Redesigning an antibody against NimR

The target is the AraC/XylS-type helix-turn-helix domain of the Escherichia coli transcriptional regulator NimR: PKIRTMVEMMAKGPVEWGALGQWAGFFAMSERNLARLIVKETGLSFRQWRQQLQLIMALQGLVKGDTVQKVAHTLGYDSTTAFITMFKKGLGQTPGRYIAR

The starting antibody Fv, numbered sequentially along each chain, is: VH: DVQLQESGPSLVKPSQTLSLTCSVTGDSDTDDARSWIRKFPGNRLEYMGYVHDDGSARYNPSLKSRISITRDTSKNQYYLDLNSVTTEDTATYYCANGLGDYWGQGTLVTVSA VL: DIVLTQSPATLSVTPGNSVSLSCRASQSVSLGLHWYQQKSHESPRLLIKYGDILQSGIPSRFRGRGRGTRFRLSINSVETEDFGMYFCQQFFNDKYTFGGGTKLEIK

All structures and outcomes here are computed predictions, untested by experiment.

The first mutant changes heavy-chain His52 to Trp, light-chain Leu31 to Met and light-chain Phe92 to Met, and the predicted verdict is detrimental. In the parent, the best design so far, His52 lies against target Met29 and Ser30 and hydrogen-bonds to the latter's backbone. Leu31 meets target Met9, and Phe92 grazes target Phe26. The mutant cannot be placed reliably, so the cause is unclear.

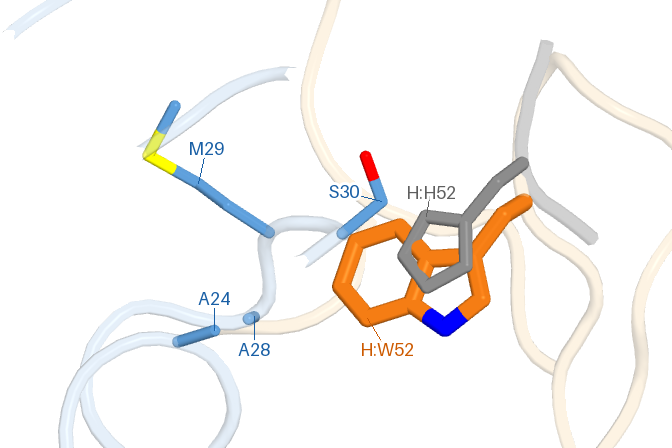
Heavy-chain His52 to Trp near target Met29 and Ser30, with the old side chain gray, the new one orange and target residues blue. These views use one predicted model apiece and draw its polar contacts as dashes; a bond that most other predictions lack is treated as absent in the text.

Changing light-chain Tyr50 to Trp, Phe91 to Asp and Tyr96 to Ser renders the antibody a weaker predicted binder. The parent's Tyr50 rests on target Phe26 and Phe27, and its Phe91 on target Ala28, while Tyr96 has no steady partner. The new pose is uncertain, but a charge in place of a nonpolar contact could be costly.

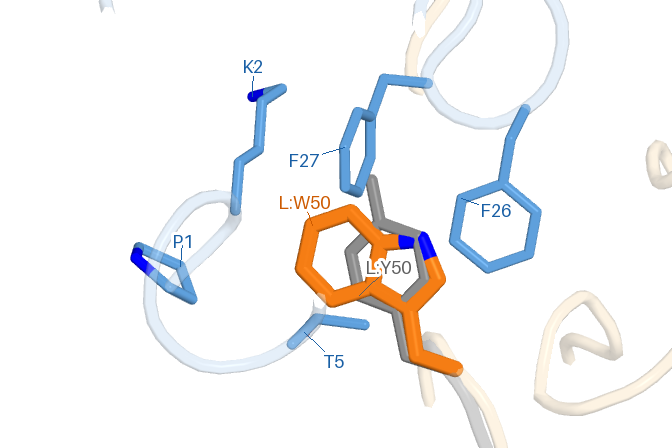
Light-chain Tyr50 to Trp, overlaid on the parent's pose beside target Phe26 and Phe27.

With heavy-chain Asp32 to Trp, heavy-chain Ala33 to Phe and light-chain Tyr50 to Leu, the binder likely ranks below the parent. All three positions start in contact: Asp32 hydrogen-bonds to target Asn33, Ala33 sits against target Ala28, and Tyr50 covers the target's phenylalanine pair. No dependable pose emerges to show which change matters.

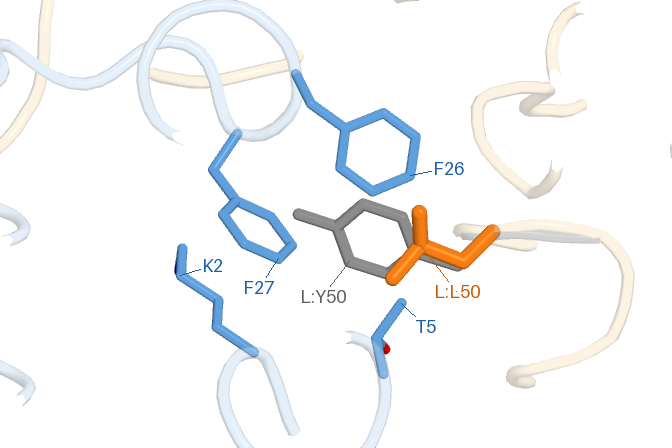
Light-chain Tyr50 to Leu, overlaid on the parent's pose near target Phe26 and Phe27.

The predicted affinity conferred by light-chain Tyr96 to Arg exceeds the parent's. Where tyrosine makes no lasting contact, arginine hydrogen-bonds to the backbone of target Gly25, probably because its long, flexible side chain can bring a donor to the carbonyl oxygen. Heavy-chain Leu99 also gains contact with target Phe27, and light-chain Phe91 with target Phe26. This mutant becomes the parent.

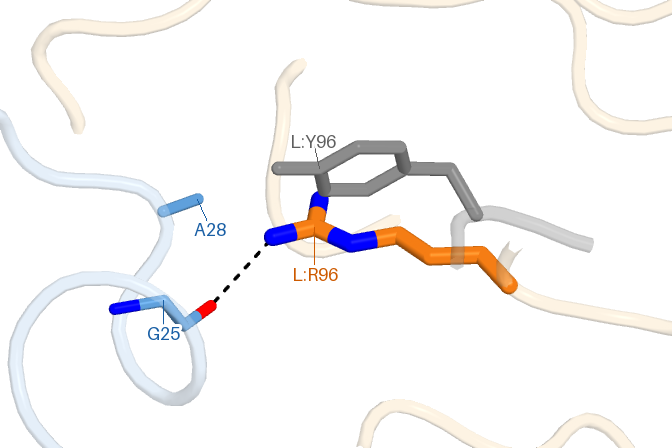
Light-chain Tyr96 to Arg, with target Gly25 and Ala28.

Here heavy-chain Asp31 to Gly is examined, and modelled binding is diminished. Aspartate only brushes target Ala28, and glycine brushes target Ala28 and Met29. The clearer change is next door, where heavy-chain Asp32 loses its contact with target Met29 and its hydrogen bond to target Asn33, suggesting a shift in the loop.

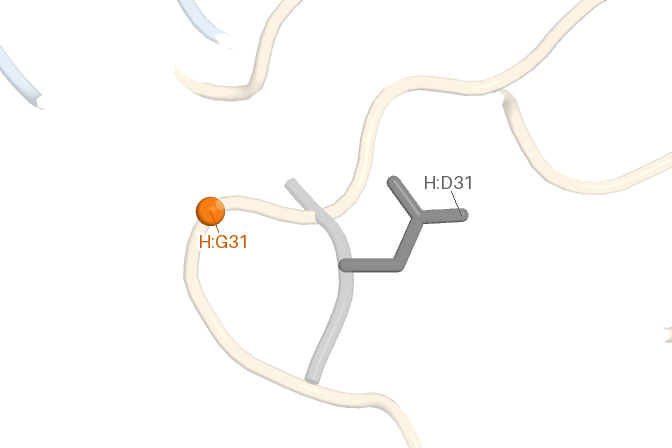
Heavy-chain Asp31 to Gly, with the parent overlaid on the new pose and no target residue close enough to draw.

Computationally, the mutant carrying light-chain Tyr50 to Phe binds comparably to the parent. Both rings nestle against target Thr5, Met9, Phe26 and Phe27, but phenylalanine lacks tyrosine's hydrogen bond to the Phe26 backbone. The ring therefore seems to matter more than the hydroxyl. The parent keeps its tyrosine.

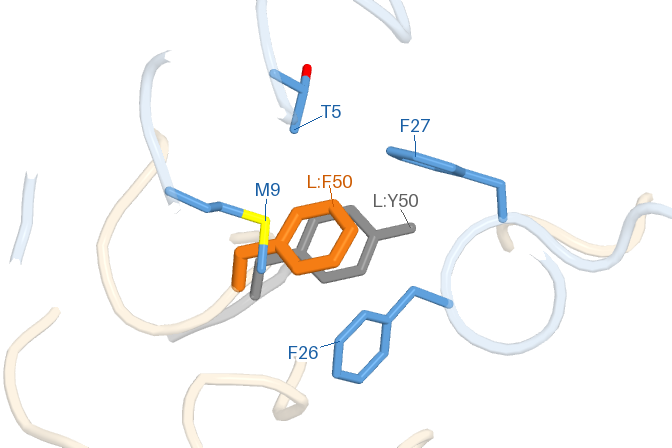
Light-chain Tyr50 to Phe among target Thr5, Met9, Phe26 and Phe27.

For heavy-chain Ala33 to Val, the computed verdict is severely detrimental. Alanine fits against target Ala28, whereas the valine mutant has no trustworthy pose. This lone substitution suggests there is too little room for a branched side chain.

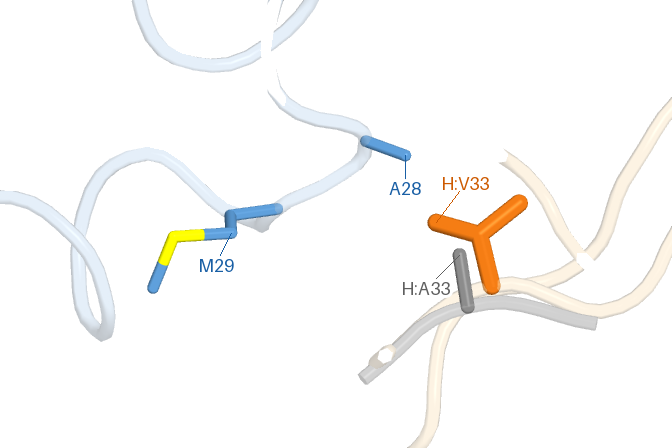
Heavy-chain Ala33 to Val beside target Ala28 and Met29.

Changing heavy-chain Thr30 to Leu, Asp31 to Arg and Ala33 to His leaves predicted binding far weaker. In the parent, the Thr30 backbone hydrogen-bonds to target Lys2, while Asp31 skims target Ala28 and Ala33 presses against it. The mutant's placement is unresolved. Crowding at position 33 would fit the valine result, though the other substitutions may contribute.

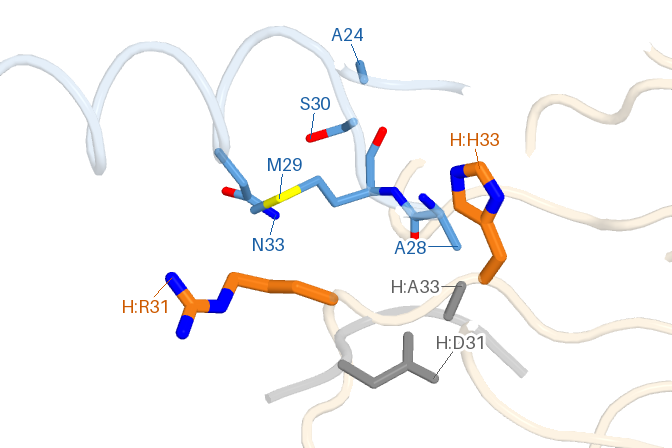
Heavy-chain Ala33 to His and Asp31 to Arg near target Ala28, Met29 and Asn33.

With heavy-chain Asp54 to Ser and light-chain Gly32 to Asn, the binder likely ranks far below the parent. Asp54 forms a salt bridge with target Arg32, and Gly32 lightly touches target Phe26. The new contacts are uncertain, but serine cannot supply the charge, and asparagine may crowd the target's ring.

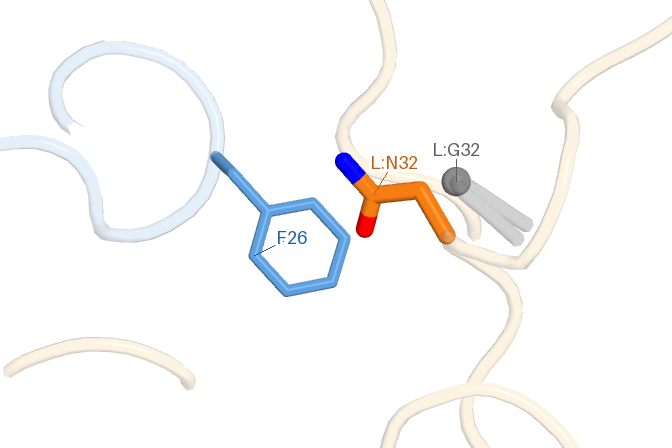
Light-chain Gly32 to Asn beside target Phe26.

The expected affinity with heavy-chain Asp31 to Glu and light-chain Ser30 to Asn trails the parent's. Glu31 trades a faint contact with target Ala28 for a salt bridge to target Arg36. However, Ser30's packing against target Trp17 gives way to a glancing touch on target Glu16, and heavy-chain Asp32 again loses its hold on target Met29 and Asn33. These losses may outweigh the new bridge.

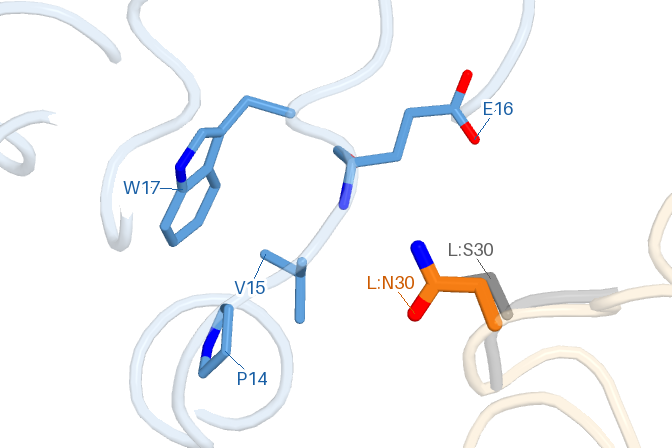
Light-chain Ser30 to Asn near target Glu16 and Trp17.

Next come light-chain Ile53 to Met and Asp94 to Phe, which together enhance predicted binding. Isoleucine hardly reaches target Thr5, while the longer methionine settles against it. Position 94 has no steady target contact before or after. On the heavy chain, Asp31 now packs against target Ala28, and Asp32 and Ala33 form backbone-to-backbone hydrogen bonds with it, although His52 loses its bond to target Ser30. Neither substitution can be credited alone, and both enter the parent.

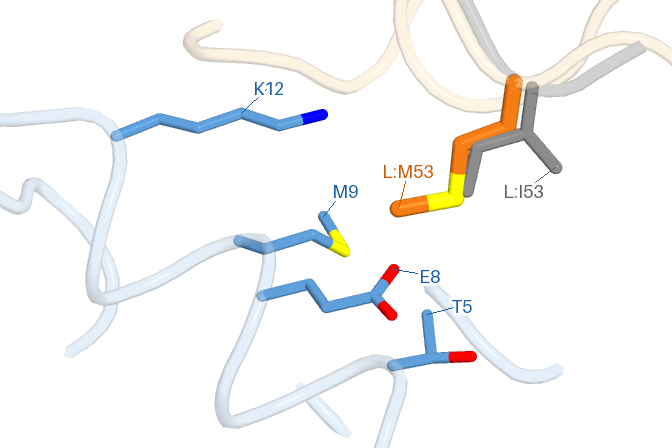
Light-chain Ile53 to Met, with target Thr5, Glu8, Met9 and Lys12.

Computationally, the mutant carrying heavy-chain Asp31 to Asn and Ala33 to Gly binds much less favorably than the parent. Both original residues lean on target Ala28, and the mutant finds no convincing pose. Glycine removes alanine's methyl group and adds flexibility, which might undermine both the packing and the backbone hydrogen bond there.

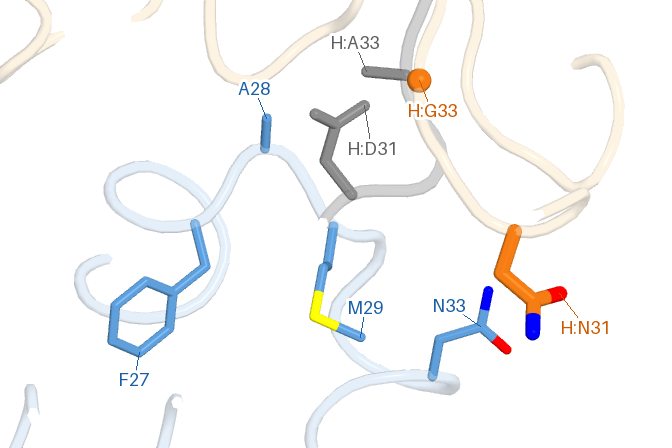
Heavy-chain Asp31 to Asn and Ala33 to Gly, overlaid on the parent's pose near target Ala28 and Met29.

Heavy-chain Asp32 to Asn and His52 to Leu are assessed together, and the prediction is strongly detrimental. The parent's Asp32 hydrogen-bonds to target Ala28, Ser30 and Asn33 and touches target Met29, while His52 lies over target Met29 and Ser30. Without a reliable mutant structure, the effects of the lost charge and the lost ring remain unexplained.

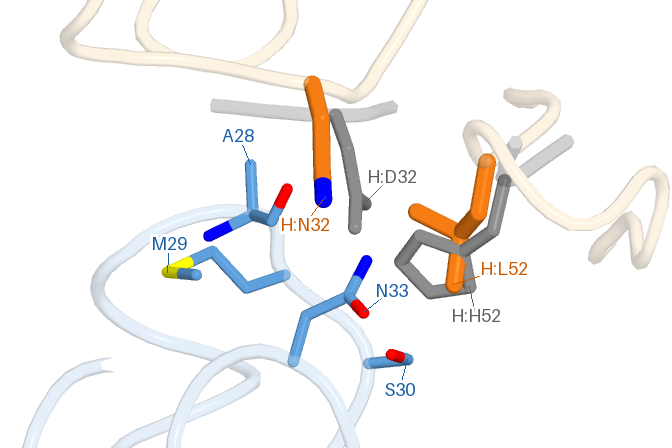
Heavy-chain Asp32 to Asn and His52 to Leu beside target Met29, Ser30 and Asn33.

Changing heavy-chain Thr30 to Ser and Asp31 to Gly makes the antibody a less potent predicted binder. Position 30 loses its backbone hydrogen bond to target Lys2, and position 31 exchanges packing on target Ala28 for marginal contacts with target Ala28, Met29 and Asn33. Light-chain Phe92 also slips off target Phe26, so the fit appears looser on both chains.

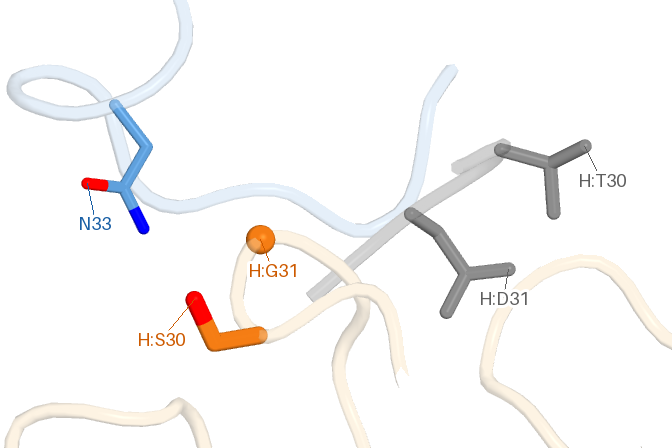
Heavy-chain Asp31 to Gly and Thr30 to Ser near target Asn33, with the parent overlaid on the new pose.

With heavy-chain Leu99 to Tyr, light-chain Asp52 to Tyr and light-chain Phe92 to Glu, the binder likely falls far below the parent. Leu99 contacts target Phe27 and Ala28, and Asp52 pairs with the charge of target Lys12. Phe92 rests on target Gln22 and Phe26, its backbone hydrogen-bonding to Gln22. The mutant's pose is doubtful, but giving up a salt bridge and an aromatic contact plausibly hurts.

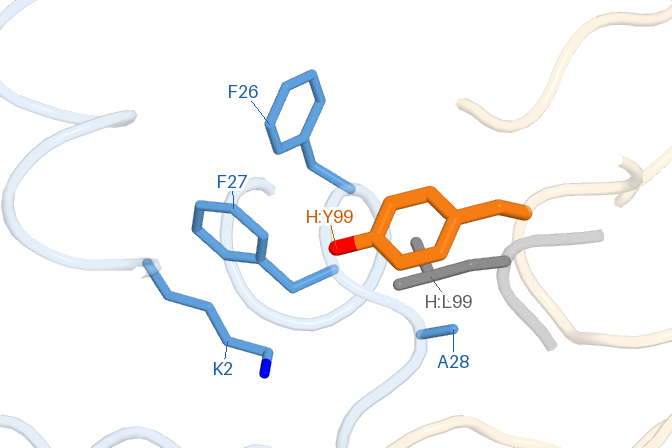
Heavy-chain Leu99 to Tyr near target Lys2, Phe27 and Ala28.

The modelled affinity conferred by heavy-chain Asp31 to Gly, heavy-chain Leu99 to Glu and light-chain Phe91 to Val surpasses the parent's. Glu99 gives up leucine's contact with target Ala28 but stays against target Phe27 and forms a salt bridge with target Lys2, as heavy-chain Asp32 now does too. Gly31 and Val91 only skim the target, where their predecessors pack against its Ala28 and Phe26, respectively. Heavy-chain Thr30 loses its bond to target Lys2, and Asp32 loses its backbone bond to target Ala28 and its packing on target Met29. Since Gly31 alone is unfavorable in an earlier parent, the new charge pairing is a plausible source of the gain, though no mutant isolates it. All three substitutions are kept.

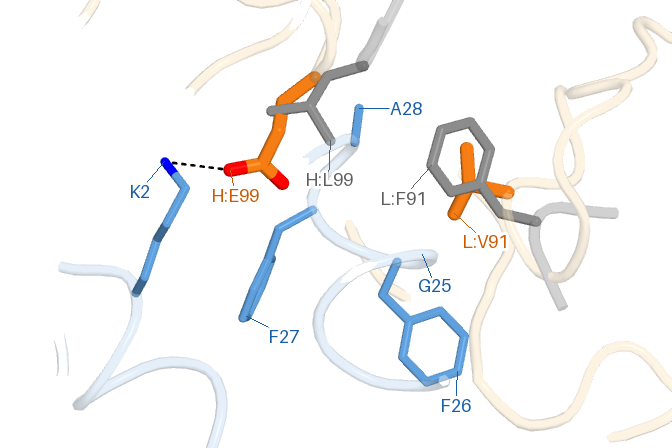
Heavy-chain Leu99 to Glu and light-chain Phe91 to Val, with target Lys2, Phe26 and Phe27.

This mutant is the best overall, predicted to bind far better than the start, with moderate confidence in its interface: VH: DVQLQESGPSLVKPSQTLSLTCSVTGDSDTGDARSWIRKFPGNRLEYMGYVHDDGSARYNPSLKSRISITRDTSKNQYYLDLNSVTTEDTATYYCANGEGDYWGQGTLVTVSA VL: DIVLTQSPATLSVTPGNSVSLSCRASQSVSLGLHWYQQKSHESPRLLIKYGDMLQSGIPSRFRGRGRGTRFRLSINSVETEDFGMYFCQQVFNFKRTFGGGTKLEIK

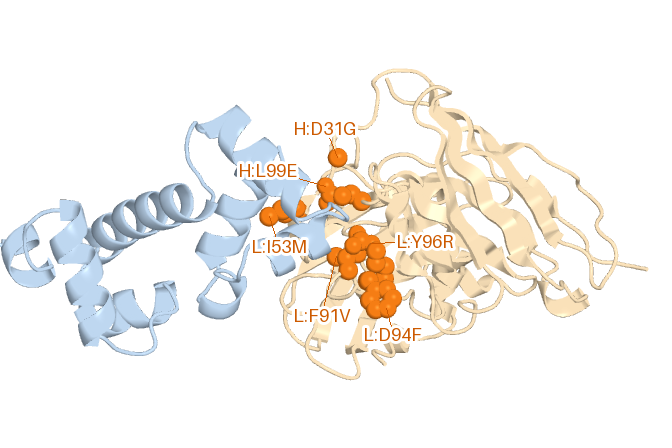
The final complex, with the target pale blue, the binder pale orange and side chains that differ from the start as orange spheres.

The predictions favor a binder that covers the target's nonpolar patch and hydrogen-bonds to the backbone around it. On the light chain, that means an aromatic ring at 50 against target Met9, Phe26 and Phe27, supported by Leu31, Met53 and Phe92, and a long donor, Arg96, reaching the backbone of target Gly25 and Phe26. On the heavy chain, it means a small alanine at 33 against target Ala28, and His52 over target Met29 and Ser30.

Around this core, they favor complementary charges: heavy-chain Asp32 and Glu99 for target Lys2, light-chain Asp52 for target Lys12, and light-chain Arg67 for target Glu16. The clearest thing to avoid is extra bulk at heavy-chain 33. Glycine there, or replacing heavy-chain Asp32, His52 or Asp54 or light-chain Gly32 or Asp52, also looks risky, although that evidence comes only from combined substitutions.